Editing a minibinder against an EthD domain-containing protein

The starting design is an 87-residue minibinder that lays two helices against its target, an EthD domain-containing protein. All structures and outcomes here are computed predictions, untested by experiment.

Starting design: SEKELREAKEQLEYAQDLLVLSREGFKRFKRNRKSLEEAVRSSGFSESRKAFLLEQIKVIPSWYEEDIKSLKKLIVSLKRKIARLES

Target: MSSPGQALLKRNATYTREQFSAHWLKHGAKVTPWALENGVTYYAQIHNPRMGPGAMLPSDLHIAEWDGAAEMTFERGPDFKSTAKSDDYYQKVILPDERAFLICEALQHLRWVDPETMVGDKVVIIQGGRAMIDCEEDMKIWNDWPAK

Co-folded model of the target and the binder:
Amino acid sequence: MSSPGQALLKRNATYTREQFSAHWLKHGAKVTPWALENGVTYYAQIHNPRMGPGAMLPSDLHIAEWDGAAEMTFERGPDFKSTAKSDDYYQKVILPDERAFLICEALQHLRWVDPETMVGDKVVIIQGGRAMIDCEEDMKIWNDWPAK
Amino acid sequence: SEKELREAKEQLEYAQDLLVLSREGFKRFKRNRKSLEEAVRSSGFSESRKAFLLEQIKVIPSWYEEDIKSLKKLIVSLKRKIARLES
């Protein structure tokens, strides 16, 4: 089974590495209900990442160390949900939280690298389409989120 | 204090590195924006998902501009703090 690609994360200038990792773990819980609804079957956070054996970064990424690498796998199919509720939750919960601790260059849509480029302290958030962390409070907020 | 000065200098160096990274990232985004938009338009996503992603791409320049502006302000503030702590 092939490993997923990795999105690189870098903390904003007001965070220490420790503050970043703590925030990112809590962020994972906020993401989980949204991710499950959007068909994510696997989500892991790699903390304290380093270059994997034989890995090479694209030349435009050789500057500065990175603070995290996120791995995700999506369910495939045309019935993958994209709803007004899902989009609204992303805009009001996930995105503001990401903007608090990440620089723009690190957002999931911009910086992807090949599988196994980064290795480190892996925390599995979603596996087999199920939450692997305590996200009961976040799931309640999601379930109560107004339908649009 | 000596700890406070050391922490300010470390933060200044990091902020300066982020400014370089953010400026280079913004240039790269501008170069690649049309290709990214075309990838979204030609994807297998629903039309609603495509619209959402295209709107998100439209706001990314403002995120870079905000980051760069905030970093410039922070750098000035840290340089003044360091000067005070060294006097």

On the binder's first helix, Gln11, Tyr14 and Leu18 meet the target loop running from Lys10 to Ala13, while Arg28 pairs with target Glu105. On the second, Phe52 rests against the target helix bearing Tyr90, and Trp63, Tyr64, Glu66 and Asp67 gather around target Arg99 and Cys104.

1. Binder Phe52 touches target Asp87, Tyr90 and Gln91, Glu55 has no steady partner, and Ile60 grazes target Cys104. Is predicted binding lower or higher after Phe52 to Leu, Glu55 to Phe and Ile60 to Lys? Higher, and all three carry forward. Leu52 keeps target Tyr90, Phe55 takes over Gln91, and Lys60 lies against Cys104 while hydrogen bonding to the Leu107 backbone. The new packing and bond may both help, but their effects cannot be separated.

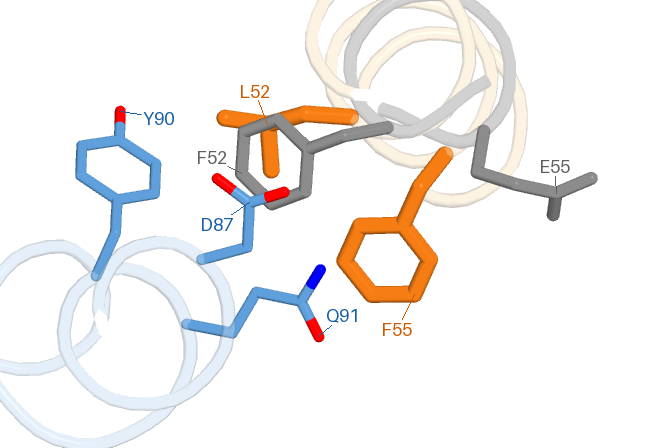
Phe52 to Leu and Glu55 to Phe, with old side chains gray, new ones orange, and target Asp87, Tyr90 and Gln91 blue. Only one of the repeated predictions is pictured each time, with dashes for its possible hydrogen bonds; the text counts only contacts that most of the models share.

2. Binder Leu18 nestles among target Lys10, Asn12, Ala13 and Ile103. Should I prioritize Leu18 to Phe? No, predicted binding falls far below the best design so far. The ring keeps those neighbours and adds target Arg11, but binder Gln11 and Tyr14 lose their hydrogen bonds to the loop's backbone. Its bulk probably disturbs the fit.

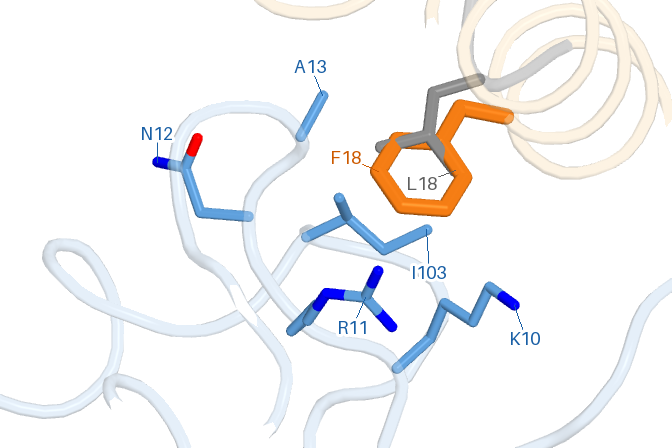
Leu18 to Phe beside target Lys10, Arg11, Asn12, Ala13 and Ile103.

3. Binder Leu18 sits against that same loop, Ser46 grazes target Asp79, and Trp63 contacts target Leu95, Arg99, Cys104 and Leu107. Does the binder attach better after Leu18 to Tyr, Ser46 to His and Trp63 to Glu? No, it is predicted to attach far less well. No reliable pose emerges. Replacing a broad aromatic surface with a charge could be costly, though the other edits may share the blame.

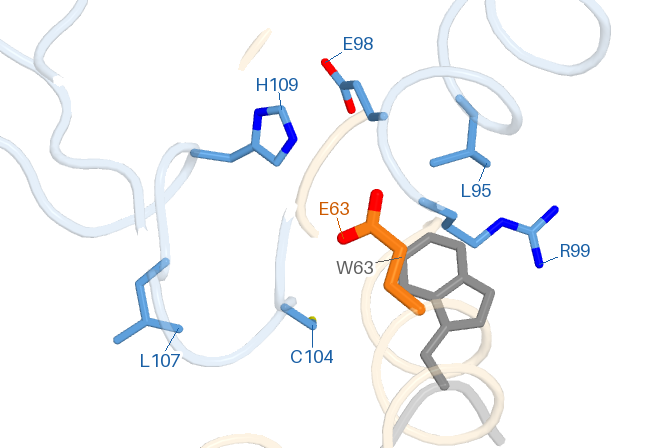
Trp63 to Glu near target Leu95, Arg99, Cys104 and Leu107.

4. Binder Arg49, early in the second helix, hydrogen bonds to target Asn38. What verdict describes the predicted effect of Arg49 to Tyr on binding? Improvement. The edit is kept. Tyr49 settles against target Phe80, suggesting that aromatic packing suits this spot better than the polar link. Elsewhere, binder Val40 gains contact with target Leu110.

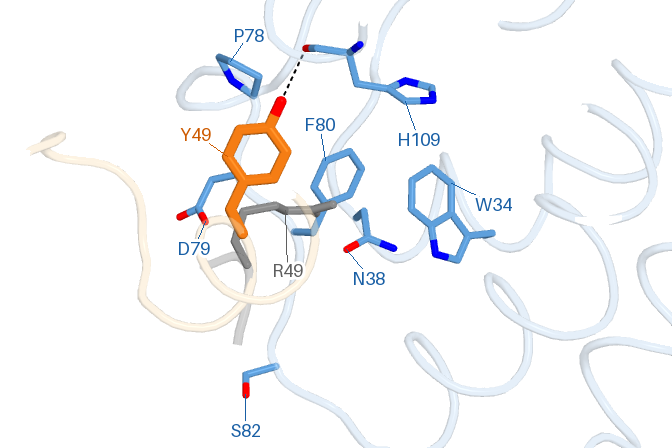
Arg49 to Tyr near target Asn38, Pro78, Asp79 and Phe80.

5. Ser46, in the binder's loop, now hydrogen bonds to target Asp79, Leu52 touches target Tyr90, and Lys60 meets target Cys104 and Leu107. How does binding shift, if at all, with Ser46 to Arg, Leu52 to Ile and Lys60 to Trp? It is predicted to stay about level, so the candidate is not adopted. Arg46 touches target Phe80, Ile52 keeps Tyr90, and Trp60 covers Cys104 and Gln108. New packing may offset the lost hydrogen bonds.

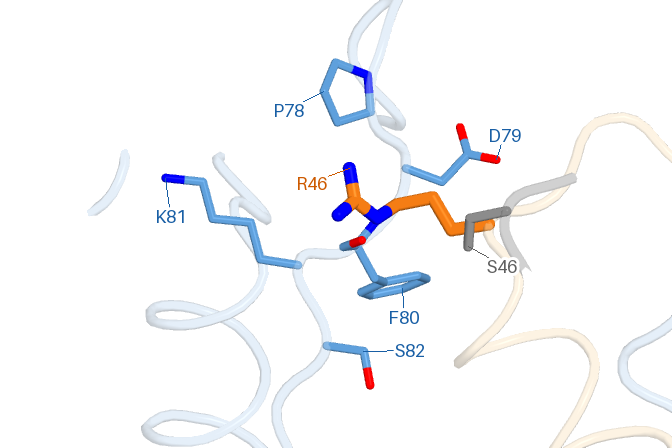
Ser46 to Arg beside the target loop from Pro78 to Ser82.

6. Binder Asp67 forms a salt bridge with target Arg99 and a hydrogen bond to the Cys104 backbone. Would Asp67 to Ala hurt how the binder sticks? Yes, it is predicted to hurt badly. Alanine makes no lasting contact, and new packing elsewhere does not compensate. The carboxylate probably anchors the second helix by engaging a charge and a backbone group at once.

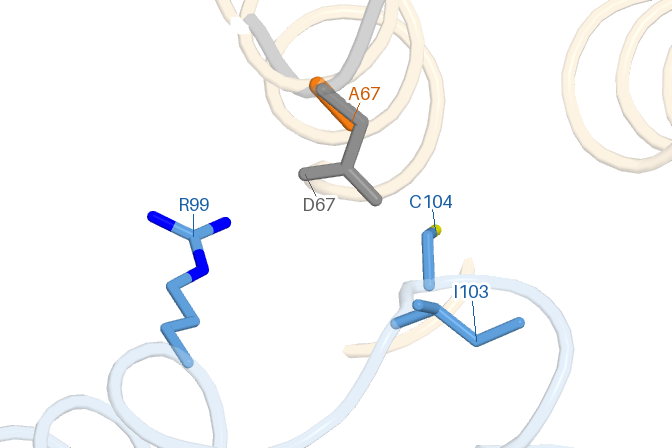
Asp67 to Ala beside target Arg99, Ile103 and Cys104.

7. Binder Leu18 contacts the target's Lys10 loop and Ile103, Leu21 meets target Ile63 and Glu105, and Leu52 touches target Tyr90. Is expected binding lower or higher after Leu18 to Tyr, Leu21 to Asn and Leu52 to Arg? Much lower. Arg52 keeps target Tyr90, but Tyr18 loses Asn12 and Ala13, and Asn21 only brushes the surface. Binder Tyr64 also loses its hydrogen bond to target Glu105. Poorer packing along the first helix is a plausible cause.

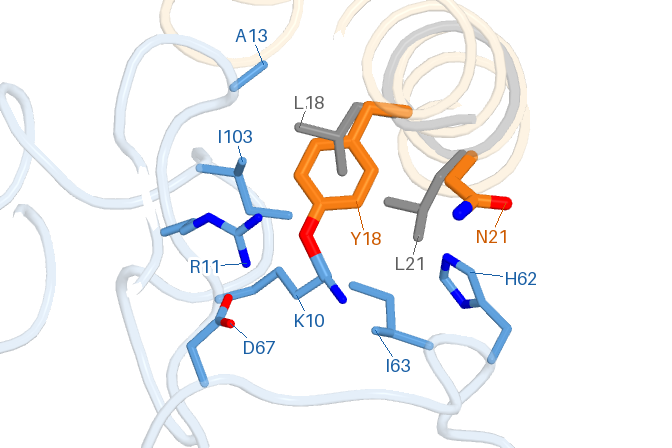
Leu18 to Tyr and Leu21 to Asn near target Lys10, His62, Ile63 and Ile103.

8. Binder Ala15 grazes target Ala13, Leu74 rests against it, and Leu53 touches target Leu110. Should I prioritize a candidate with Ala15 to Ile, Leu53 to Ile and Leu74 to Pro? No, predicted binding drops steeply. The binder cannot be placed with confidence. Proline may disrupt the second helix, although its effect is not isolated.

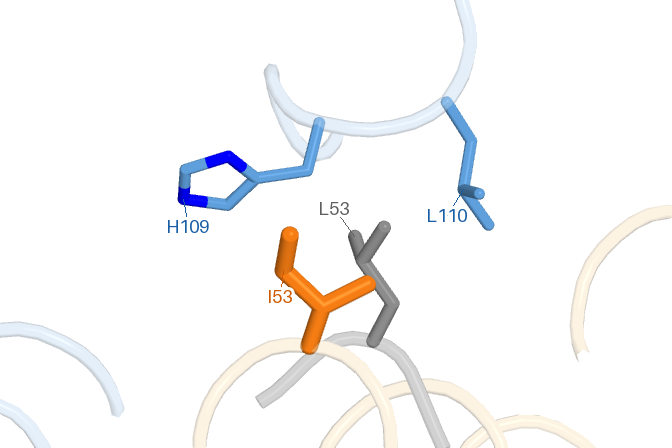
Leu53 to Ile beside target His109 and Leu110.

9. Binder Gln11 hydrogen bonds to the target's Ala13 backbone, Leu36 skims target Leu110, and Leu52 touches target Tyr90. Could you say whether the binder attaches better after Gln11 to Thr, Leu36 to Trp and Leu52 to Lys? It is predicted to attach less well. Thr11 loses the bond, perhaps because it is too short, Trp36 finds no steady partner, and Lys52 keeps Tyr90. Binder Tyr49 also leaves target Phe80, which may add to the cost.

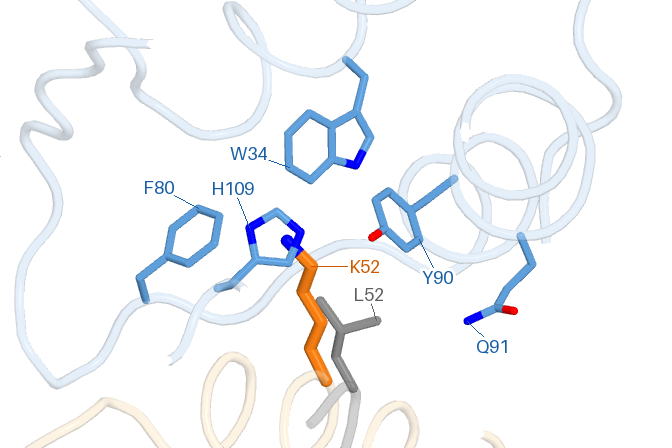
Leu52 to Lys near target Trp34, Phe80, Tyr90 and Gln91.

10. Binder Leu18 touches target Lys10, Asn12, Ala13 and Ile103. What is the predicted binding consequence of Leu18 to Tyr alone? Decline, and a large one. Tyr18 hydrogen bonds to the target's Arg11 backbone, but binder Tyr14 loses its own bond there. As with phenylalanine, the ring seems to unsettle its neighbours.

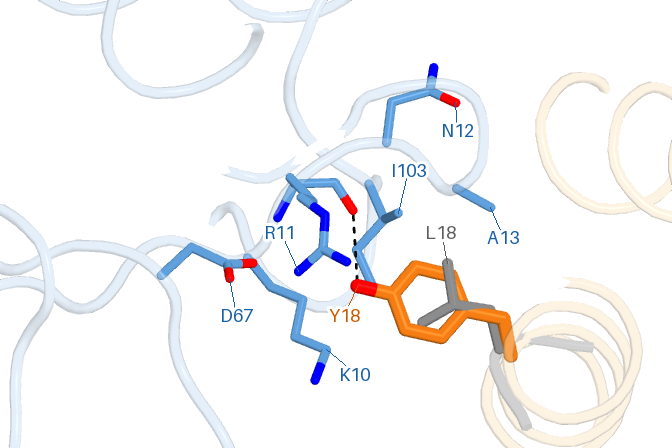
Leu18 to Tyr beside target Lys10, Arg11, Ala13 and Ile103.

11. Binder Gln11 and Leu74 both meet target Ala13, while Tyr64 lies against target Cys104 and hydrogen bonds to Glu105. Would Gln11 to Thr, Tyr64 to Lys and Leu74 to Val hurt binding? Yes, severely, by prediction. The binder shifts: Thr11 scarcely reaches target Ala13, Val74 meets Thr14, and Lys64 has no stable contact. Binder Arg28 also loses its salt bridge, so a weakened hold on target Glu105 may contribute.

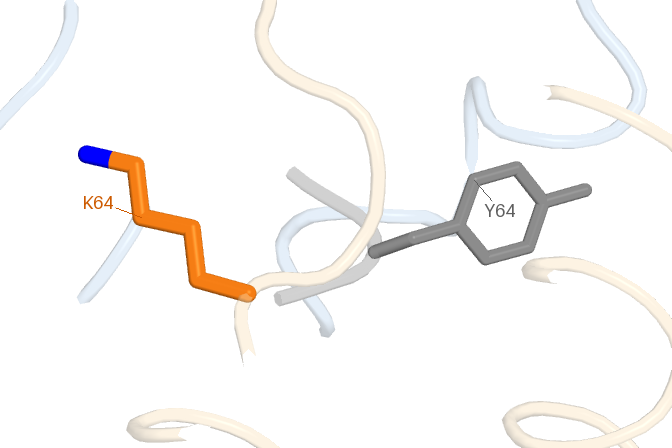
Tyr64 to Lys, with the old binder laid onto the new pose and no target residue close enough to draw.

12. Binder Arg28 meets target His62 and Glu105, Lys60 meets target Cys104 and Leu107, and Asp67 links target Arg99 and Cys104. Is computed binding lower or higher after Arg28 to Ile, Lys60 to Arg and Asp67 to Gly? Far lower. There is no trustworthy pose to inspect, but removing salt-bridging residues from both helices is a likely reason.

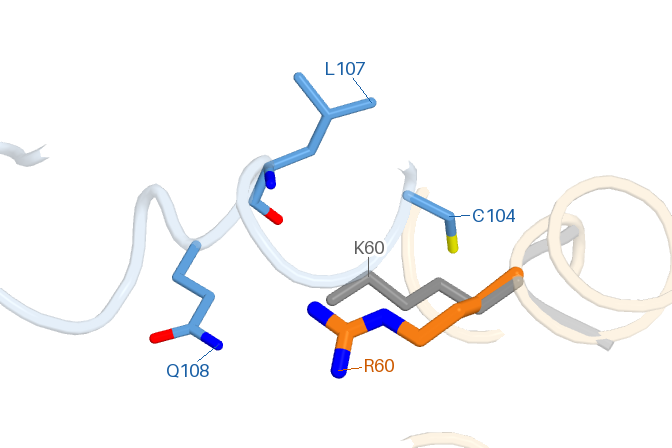
Lys60 to Arg, laid onto the earlier design's pose, near target Cys104, Leu107 and Gln108.

13. Binder Arg33 and Lys72 have no steady target contact, and Leu71 just reaches target Ala13. Should I prioritize Arg33 to Gln, Leu71 to Phe and Lys72 to Glu? Yes, predicted binding rises, and this becomes the best design so far. Phe71 lies against target Ala13 and Ile103, while Gln33 and Glu72 remain unengaged. Added nonpolar packing is a plausible explanation, but the charge changes could matter too.

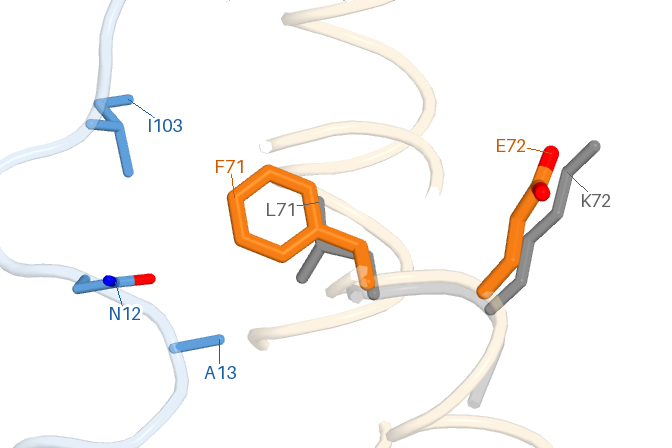
Leu71 to Phe and Lys72 to Glu, with target Asn12, Ala13 and Ile103.

14. Binder Leu18 now touches target Ala13 and Ile103, Leu52 meets target Tyr90, and Asp67 holds target Arg99 and Cys104. Does the binder attach better after Leu18 to Tyr, Leu52 to Ile and Asp67 to Glu? No, modelled attachment is far poorer. The pose is too uncertain to read. Tyr18 was already damaging alone, so this does not show whether glutamate could replace aspartate.

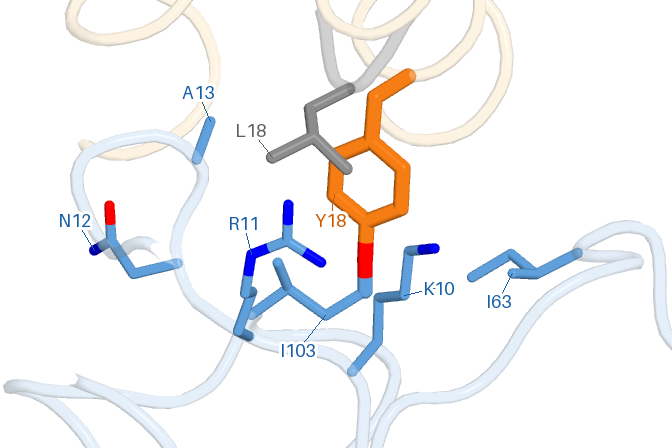
Leu18 to Tyr near target Lys10, Ala13, Ile63 and Ile103.

15. Binder Phe55 touches target Gln91, Gln56 touches target His109, and Asp67 pairs with target Arg99. What word sums up predicted binding after Phe55 to Leu, Gln56 to Asn and Asp67 to Ala? Decline, by a wide margin. No dependable placement is found. Ala67 could account for the drop, given its earlier result alone, leaving the other edits unresolved.

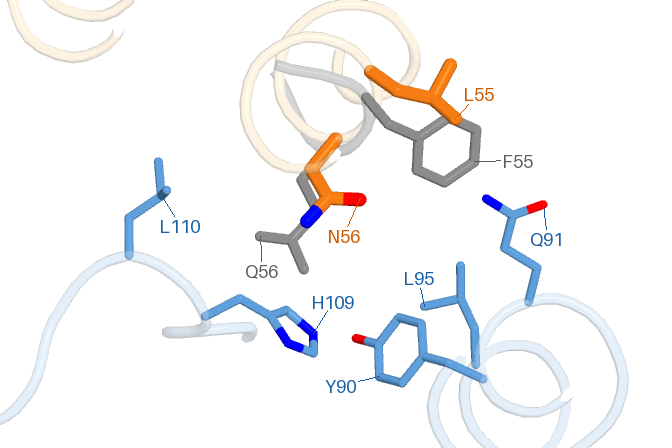
Phe55 to Leu and Gln56 to Asn, laid onto the earlier design's pose, near target Tyr90, Gln91 and His109.

16. Binder Leu53 contacts target Leu110, while Glu66 and Asp67 both form salt bridges with target Arg99. How does binding shift, if at all, with Leu53 to Ala, Glu66 to Trp and Asp67 to Ser? Sharply downward, in the prediction. The pose moves: Ala53 only skims target His109, Trp66 leans on Arg99, and Ser67 has no lasting partner. Packing against the arginine apparently cannot make up for the lost interactions.

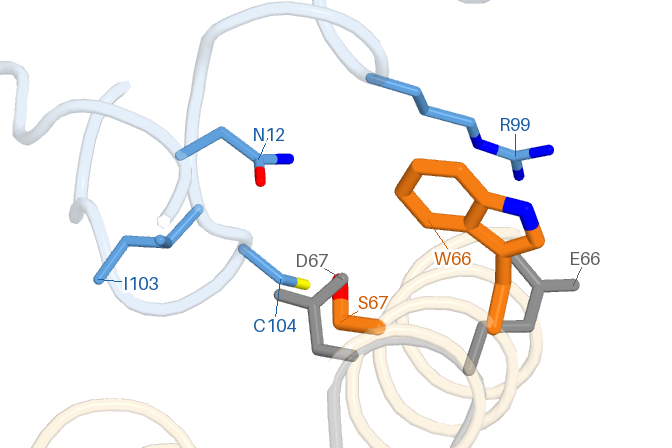
Glu66 to Trp and Asp67 to Ser near target Arg99, Ile103 and Cys104.

The best design overall is candidate 13, with a confidently modelled interface and far better predicted binding than the start. It carries Arg33 to Gln, Arg49 to Tyr, Phe52 to Leu, Glu55 to Phe, Ile60 to Lys, Leu71 to Phe and Lys72 to Glu.

Final design: SEKELREAKEQLEYAQDLLVLSREGFKRFKRNQKSLEEAVRSSGFSESYKALLLFQIKVKPSWYEEDIKSFEKLIVSLKRKIARLES

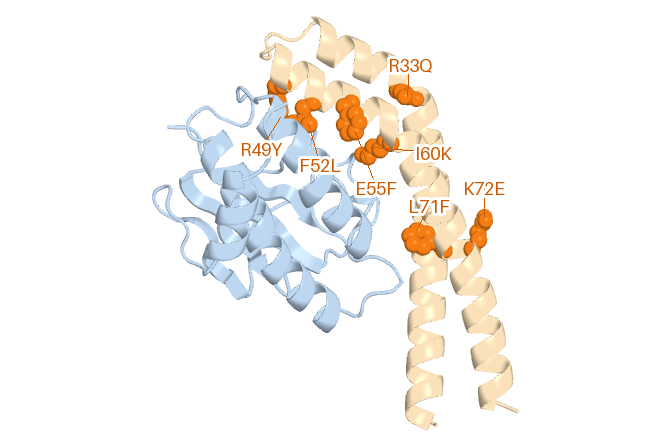
The final complex, with the target pale blue, the binder pale orange, and side chains that differ from the start as orange spheres.

What does this target want from a binder? The predictions most clearly favor aspartate at binder position 67, facing target Arg99 and the Cys104 backbone; leucine at 18, against target Ala13 and Ile103; and tyrosine at 49, against target Phe80. Each preference is supported by an edit made alone.

Less directly, they favor keeping binder Gln11 and Tyr14 for backbone hydrogen bonds, Arg28 and Glu66 for salt bridges, and aromatic Trp63 and Tyr64 around target Cys104. Nonpolar side chains at binder positions 21, 52, 53, 55 and 71 extend the interface, as does Lys60, though these were only tested in combination. The predictions argue against an aromatic ring at 18, against removing the carboxylate at 67 and, more tentatively, against proline within the second helix.